# Fitting a nanobody to a DUF1127 protein

Let's begin with the surface the binder covered: a patch of helices and connecting loops, with hydrophobic and charged side chains side by side. It belonged to our target, a DUF1127 domain-containing protein from Paracoccaceae.

Here is the target: MAFAHDVQYLEHSLADRLHLLRAAFVEWNARRAVFRQVTDELSVLSDRDLADLGFSRLDIPRVAREAAAAV

And here is the starting binder, a nanobody of 120 residues: QVQLQESGGGLVQPGGSLRLSCTASESDIFILVMGWYRQISGKERELVARIKFARDETDYSDSVKGRFTITRDNTKNTVYLQMNSLKRGDTAVYYCNARGFVIAPLRGIWGQGTQVTVSS

This is the structural model for those sequences.
């Protein structure tokens, strides 16, 4: 009786941990996808186009990280 | 969908003041630039003021420098245009504009427009 309850509790606890890990991976992967997409789109713009957005080509990695973090 | 909500227009006497506000209604946009353009009757839409979010750099048309001030609320996707010393020539429809990422690509979004009338 007590052993069976302990096993069920452990199985539910492991399942909860696995769901949390899967959710974290999905979120991390989505942020990486946004980072790549923003980087690619900004990289094809001219220096003037980037200045009209308020930054330089050197700022692209930072802007892409900020956009990904907002996901 | 990202929508811009504008407010603050109206009728004012020459020399008076108005404050426009514009808020992006969706939180899933990463905004790079916001500002206002205006369309004076019979003319093309023209830039009035914009603020670039990366370093809070501002651009103003020559016709409004020293009279208009654009600011933003860092806690919201909201910008304000304080319009002082208004002239009859400032009468126009004022459109909010935002450029930013909505799950890529980079997009420009327009408000519905707010009438500002300067008349005695």
């Amino acid at each position: 009786m007590a052993f069976a309850h302990d096993v069920q509790y452990l199985e539910h606890s492991l399942a909860d941990r696995l769901h949390l890990l899967r959710a974290a991976f999905v979120e991390w992967n989505a942020r990486r996808a946004v980072f790549r997409q923003v980087t690619d789109e900004l990289s094809v713009l001219s220096d003037r186009d980037l200045a009209d957005l308020g930054f330089s080509r050197l700022d692209i990695p930072r802007v892409a990280r900020e956009a990904a973090a907002a996901v | 969908q990202v929508q811009l909500q504008e407010s603050g227009g109206g009728l004012v006497q020459p020399g008076g003041s108005l404050r426009l506000s514009c808020t992006a209604s969706e939180s899933d946009i990463f905004i790079l630039v916001m500002g206002w353009y205006r369309q004076i009757s019979g003319k093309e839409r023209e830039l009035v003021a914009r603020i670039k979010f990366a370093r809070d750099e501002t651009d103003y048309s020559d016709s409004v420098k020293g009279r208009f001030t654009i600011t933003r609320d860092n806690t919201k996707n909201t910008v304000y245009l304080q319009m002082n010393s208004l002239k009859r020539g400032d009468t126009a429809v004022y459109y909010c504009n935002a450029r930013g990422f909505v799950i890529a690509p980079l997009r420009g979004i327009w408000g519905q427009g707010t009438q500002v009338t300067v008349s005695s």

Every structure and verdict here came from computed predictions of the interface, with nothing measured. Numbering runs sequentially along each chain, without an antibody scheme.

At the outset, the binder's CDR1 loop laid Phe30 against target Glu66 and Ala67, Leu32 against target Leu53 and Phe55, and Val33 against that same Leu53. CDR2 followed the target from Ala51 to Arg62, while CDR3 met target Val38, Glu41 and Leu42. A script chose the changes, applying each step to the best design so far, which I'll call the parent.

## Step 1: K52F+A104G

K52F+A104G was evaluated for its predicted effect on binding, and the call was favorable. In CDR2, the binder's Phe52 gave up the lysine's hydrogen bond to the backbone of target Ala51 but stayed against Leu53 and Gly54. In CDR3, Gly104 made a backbone hydrogen bond to target Gln37, which alanine had only grazed. Binder Arg99 also replaced Val33 against target Leu53. Either change could have helped, and both went forward.

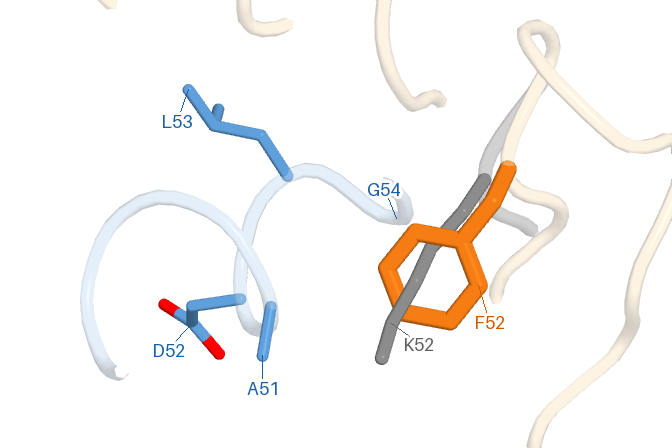
K52F beside target Ala51 to Gly54, with the old side chain in gray, the new one in orange and target residues in blue. Throughout, dashed lines are the polar contacts of just the one model drawn; the discussion ignores those that don't recur across predictions.

## Step 2: F30H

By the model's reckoning, the F30H variant was a far weaker binder than the parent. Histidine still lay against target Glu66 and Ala67, although binder Ala54 lost touch with target Phe55. I would infer that a smaller, more polar ring suited this stretch of helix poorly, even with the same neighbors. Phenylalanine stayed.

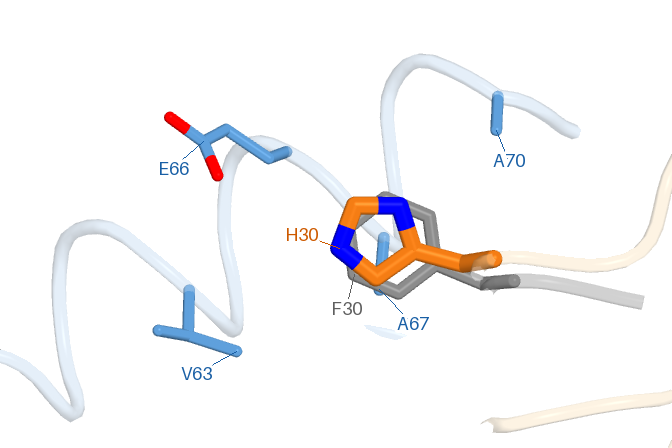
F30H with target Val63, Glu66, Ala67 and Ala70.

## Step 3: D28S+F52K

D28S+F52K was expected to weaken binding, and was dropped. Binder position 28, in CDR1, had no lasting contact either way. Restoring Lys52 recovered the hydrogen bond to target Ala51, and binder Val33 took Arg99's place against target Leu53 again. That suggests the hydrophobic ring was worth more than the hydrogen bond, though we cannot exclude an effect of D28S.

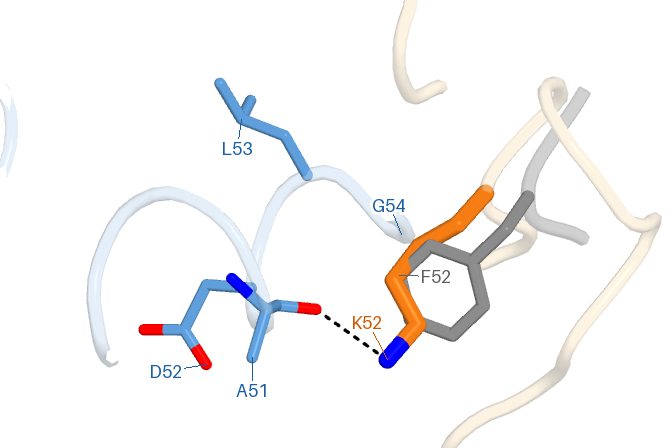
F52K alongside target Ala51, Asp52, Leu53 and Gly54.

## Step 4: R55T+L106Y

R55T+L106Y rendered the nanobody far less potent at binding, according to the prediction. In the parent, binder Arg55 formed a salt bridge with target Asp59, and binder Leu106 made a backbone hydrogen bond to target Glu41. The variant could not be placed reliably, so I have no new contacts to explain the loss. Neither change was kept.

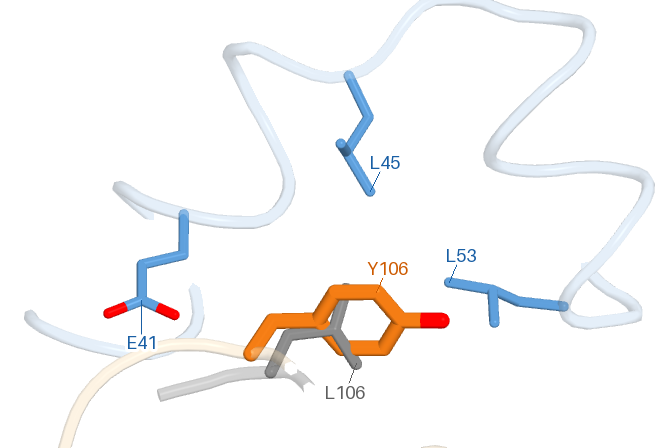
L106Y with target Glu41, Leu45 and Leu53.

## Step 5: A54V

Our model estimated that A54V boosted binding. This CDR2 alanine had touched target Phe55 and made a backbone hydrogen bond to target Arg62. Valine lost that bond but reached both Phe55 and Val63 on the target, while binder Arg55 gained a hydrogen bond to target Ser56. The added methyl groups probably filled out a hydrophobic space. This became the parent.

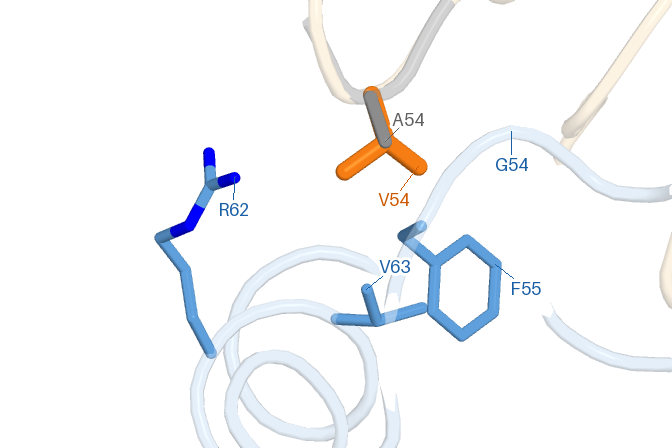
A54V among target Gly54, Phe55, Arg62 and Val63.

## Step 6: F101L

When F101L was assessed for its effect on binding, the computed verdict was unfavorable. The CDR3 phenylalanine had spanned target Val38, Glu41 and Leu42, whereas leucine reached only Val38. Binder Leu106 picked up target Leu53, but that apparently could not make up for a broad ring lying across the helix. The parent stood.

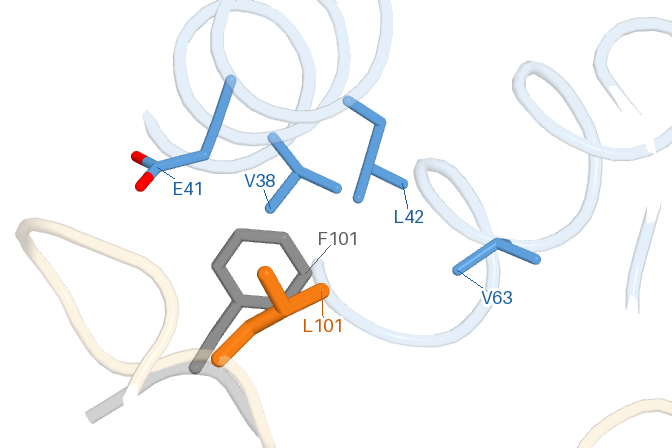
F101L with target Val38, Glu41, Leu42 and Val63.

## Step 7: L32D+G104Q

The model rated the L32D+G104Q variant a much weaker binder than the parent, and it was discarded. Binder Leu32 had rested on target Leu53 and Phe55, and binder Gly104 had bonded to target Gln37. No dependable arrangement emerged for the variant. Burying a carboxylate against hydrophobic side chains is costly, so I suspect the aspartate, but the glutamine may have contributed.

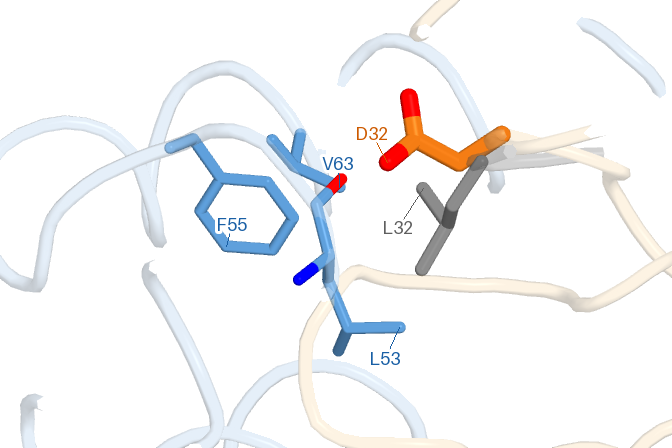
L32D, laid onto the parent's pose, with target Leu53, Phe55 and Val63.

## Step 8: L106I

L106I was predicted to weaken binding. Both residues made the same backbone hydrogen bond from CDR3 to target Glu41, so the contacts don't explain this one. Isoleucine branches closer to the backbone and may have suited the loop less well. Leucine remained.

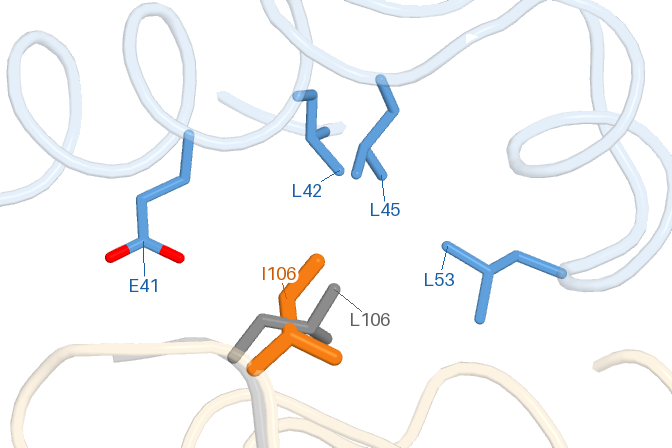
L106I near target Glu41, Leu42, Leu45 and Leu53.

## Step 9: F52D

F52D left the binder with far lower predicted potency, and was set aside. Aspartate kept the contact with target Gly54 but lost Leu53, and binder Arg55 lost its hydrogen bond to target Ser56. Notice that phenylalanine and lysine had both reached that leucine. Aspartate was probably too short and polar, and its charge may have been unwelcome near the target's own Asp52.

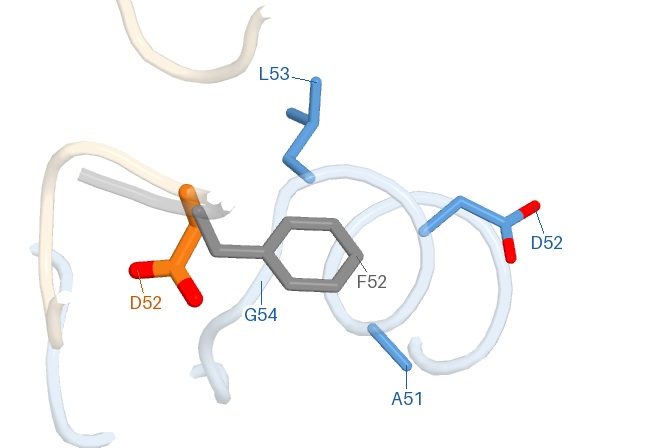
F52D beside target Ala51, Asp52, Leu53 and Gly54.

## Step 10: R55H+G104S

Our model estimated that R55H+G104S diminished binding. Binder His55 stayed against target Phe55, but the bond to target Ser56 disappeared and the salt bridge to Asp59 became a hydrogen bond. Binder Ser104 lost glycine's bond to target Gln37. The cost could have come from either site, perhaps through histidine's shape or the loss of glycine's flexibility. Neither went forward.

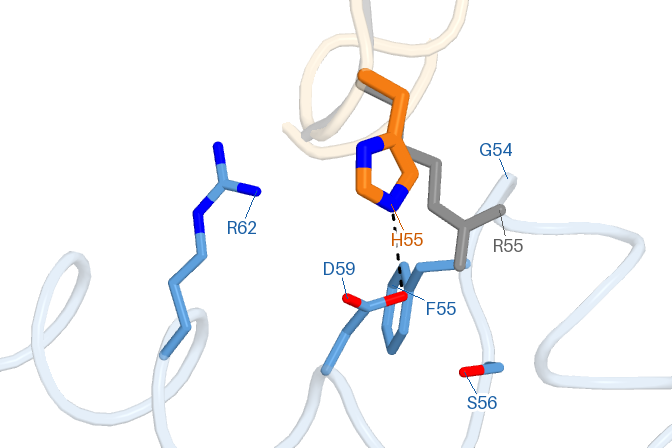
R55H with target Gly54, Phe55, Ser56, Asp59 and Arg62.

## Step 11: F30I

F30I was evaluated for binding, and the prediction came back unfavorable. Isoleucine held on to target Ala67 but no longer met Glu66. Hydrophobic character alone seemed insufficient at this CDR1 position, where a flat ring could also lie along the glutamate's carbon chain. The binder kept Phe30.

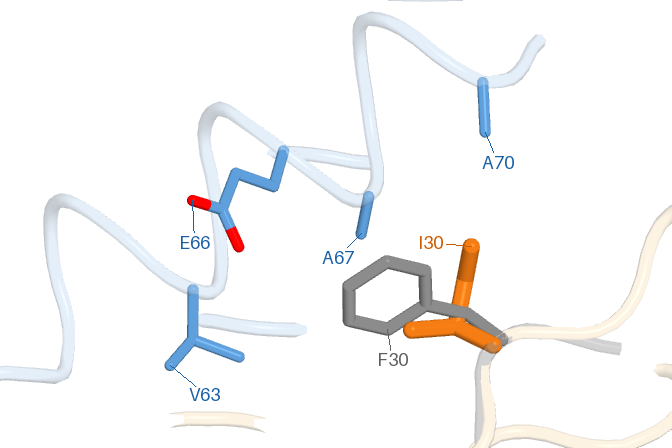
F30I beside target Val63, Glu66, Ala67 and Ala70.

## Step 12: L32F+V54E

By the model's reckoning, L32F+V54E bound far more weakly than the parent. Yet binder Phe32 added target Leu42 and Val63 to the leucine's partners, and binder Phe52 and Leu106 gained packing too. Binder Glu54 traded valine's contacts with target Phe55 and Val63 for a salt bridge to Arg62, close to the like charge of target Glu66. Binder Arg55 lost target Ser56 and sat near the target's positive Arg62.

Repulsion, lost packing at position 54 or crowding by the new ring might each have outweighed the gains. The pair was dropped.

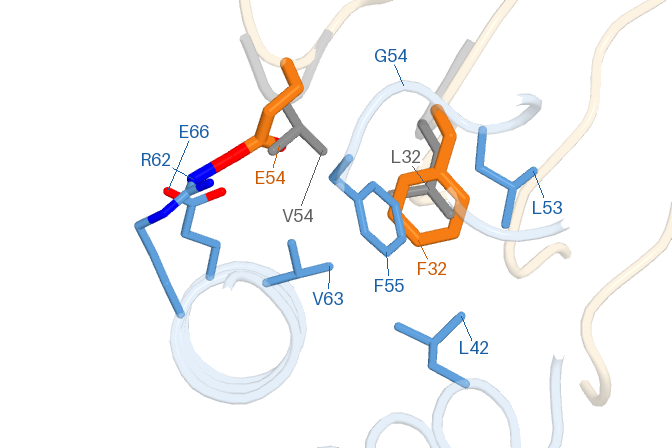
L32F+V54E among target Leu42, Leu53, Phe55, Arg62, Val63 and Glu66.

## Step 13: R55L

R55L was expected to leave binding about as it was. Arginine had leaned on target Phe55, bonded to Ser56 and paired with Asp59, while leucine merely brushed that region. Those polar interactions may have brought little net benefit, as often happens where water competes for them. With no clear gain, arginine stayed.

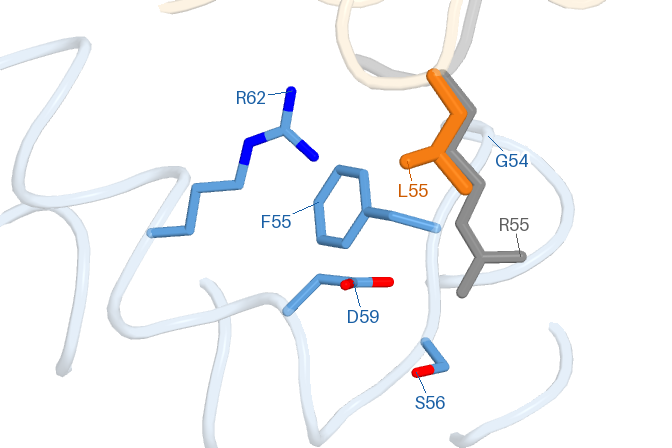
R55L near target Gly54, Phe55, Ser56, Asp59 and Arg62.

## Step 14: F30L+R50K

F30L+R50K made the nanobody a less potent binder in the model, and was not kept. Binder Leu30 retained target Glu66 and Ala67 and added Val63, and binder Val33 regained target Leu53. In CDR2, Lys50 lost arginine's faint contact with target Asp52. The contacts offer no clear explanation, though the result fits a preference for phenylalanine at binder position 30.

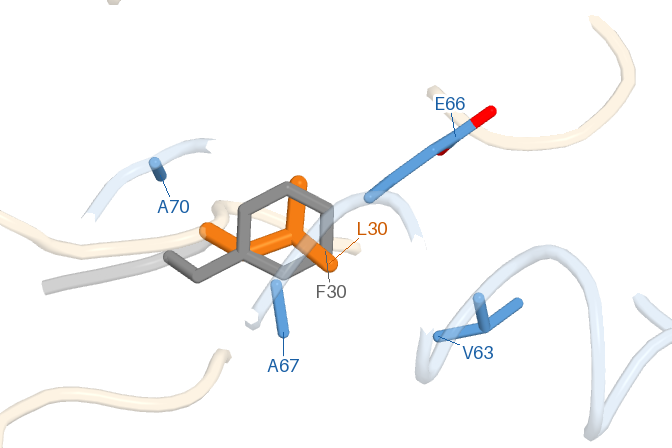
F30L with target Val63, Glu66, Ala67 and Ala70.

## Step 15: F30H+V33W

Our model estimated that F30H+V33W sharply diminished binding. In the parent, binder Phe30 covered target Glu66 and Ala67, while binder Val33 only skimmed target Asp52 and Leu53. The variant's placement was too uncertain to read. Histidine alone had been very costly in step 2, so we learned little about the tryptophan. The parent was unchanged.

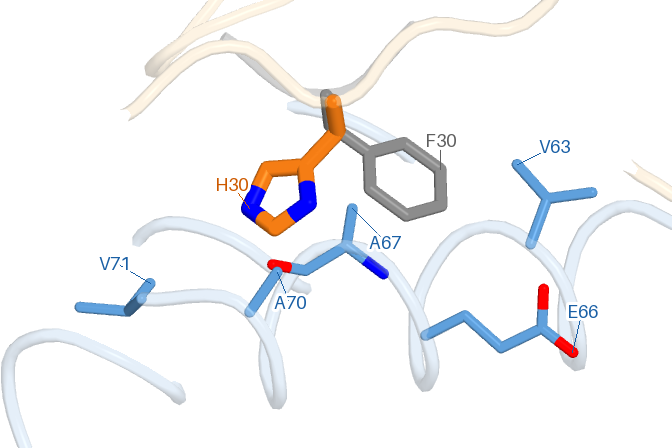
F30H, superimposed on the parent's pose, with target Val63, Glu66, Ala67, Ala70 and Val71.

## Step 16: P105R+G108E

P105R+G108E was evaluated for its modelled effect on binding, and the call was favorable. In CDR3, Arg105 only grazed target Gln37 and Glu41, as proline had, and position 108 made no stable contact before or after. Binder Gly104 even lost its bond to target Gln37. The contacts leave the gain unexplained, although altered loop shape is a possibility. Both changes were kept.

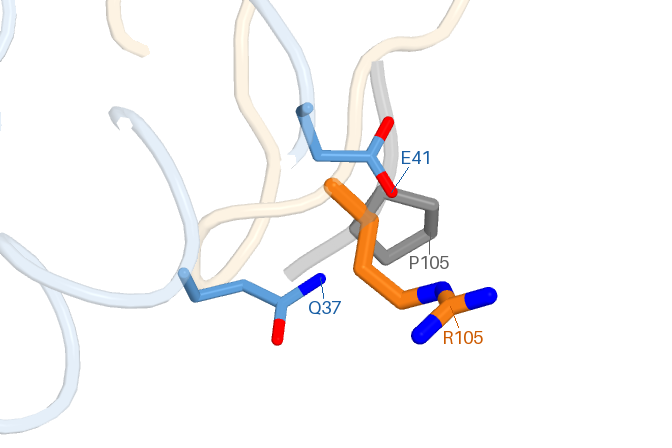
P105R beside target Gln37 and Glu41.

## What this target wants from a binder

The best design carried K52F+A54V+A104G+P105R+G108E. It had a confidently modelled interface and was predicted to bind far better than the starting nanobody.

Here is its sequence: QVQLQESGGGLVQPGGSLRLSCTASESDIFILVMGWYRQISGKERELVARIFFVRDETDYSDSVKGRFTITRDNTKNTVYLQMNSLKRGDTAVYYCNARGFVIGRLREIWGQGTQVTVSS

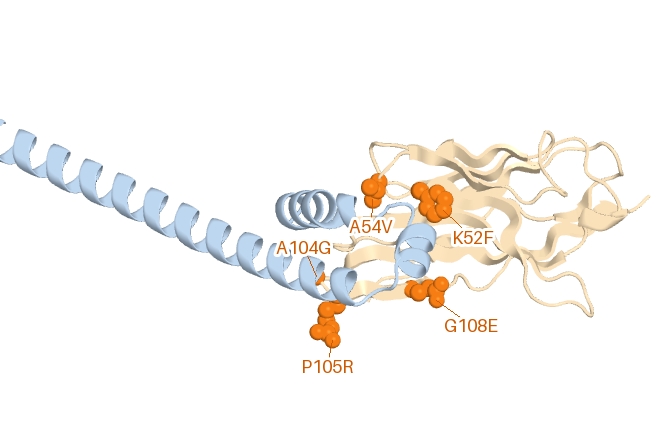
The whole final complex, with the target in pale blue, the binder in pale orange and side chains that differ from the start as orange spheres.

So what should you take home? The predictions favored hydrophobic cover for target Leu53, Phe55 and Val63, supplied by the binder's Leu32, aromatic Phe52 and compact Val54, with Val33 and Arg99 alongside. On the helices, they favored phenylalanine at binder position 30, against target Glu66, Ala67 and Ala70, and at binder position 101, across target Val38, Glu41 and Leu42. At binder position 106, whose backbone bonded to target Glu41, they preferred leucine to isoleucine. The salt bridge from binder Arg55 appeared dispensable, at least with leucine in its place.

They argued against replacing those phenylalanines with smaller or more polar side chains, and against acids at binder positions 32, 52 and 54, though only position 52 was tested with an acid alone. Above all, they favored well-fitted hydrophobic side chains, and extra contacts or a new salt bridge were no guarantee of stronger predicted binding.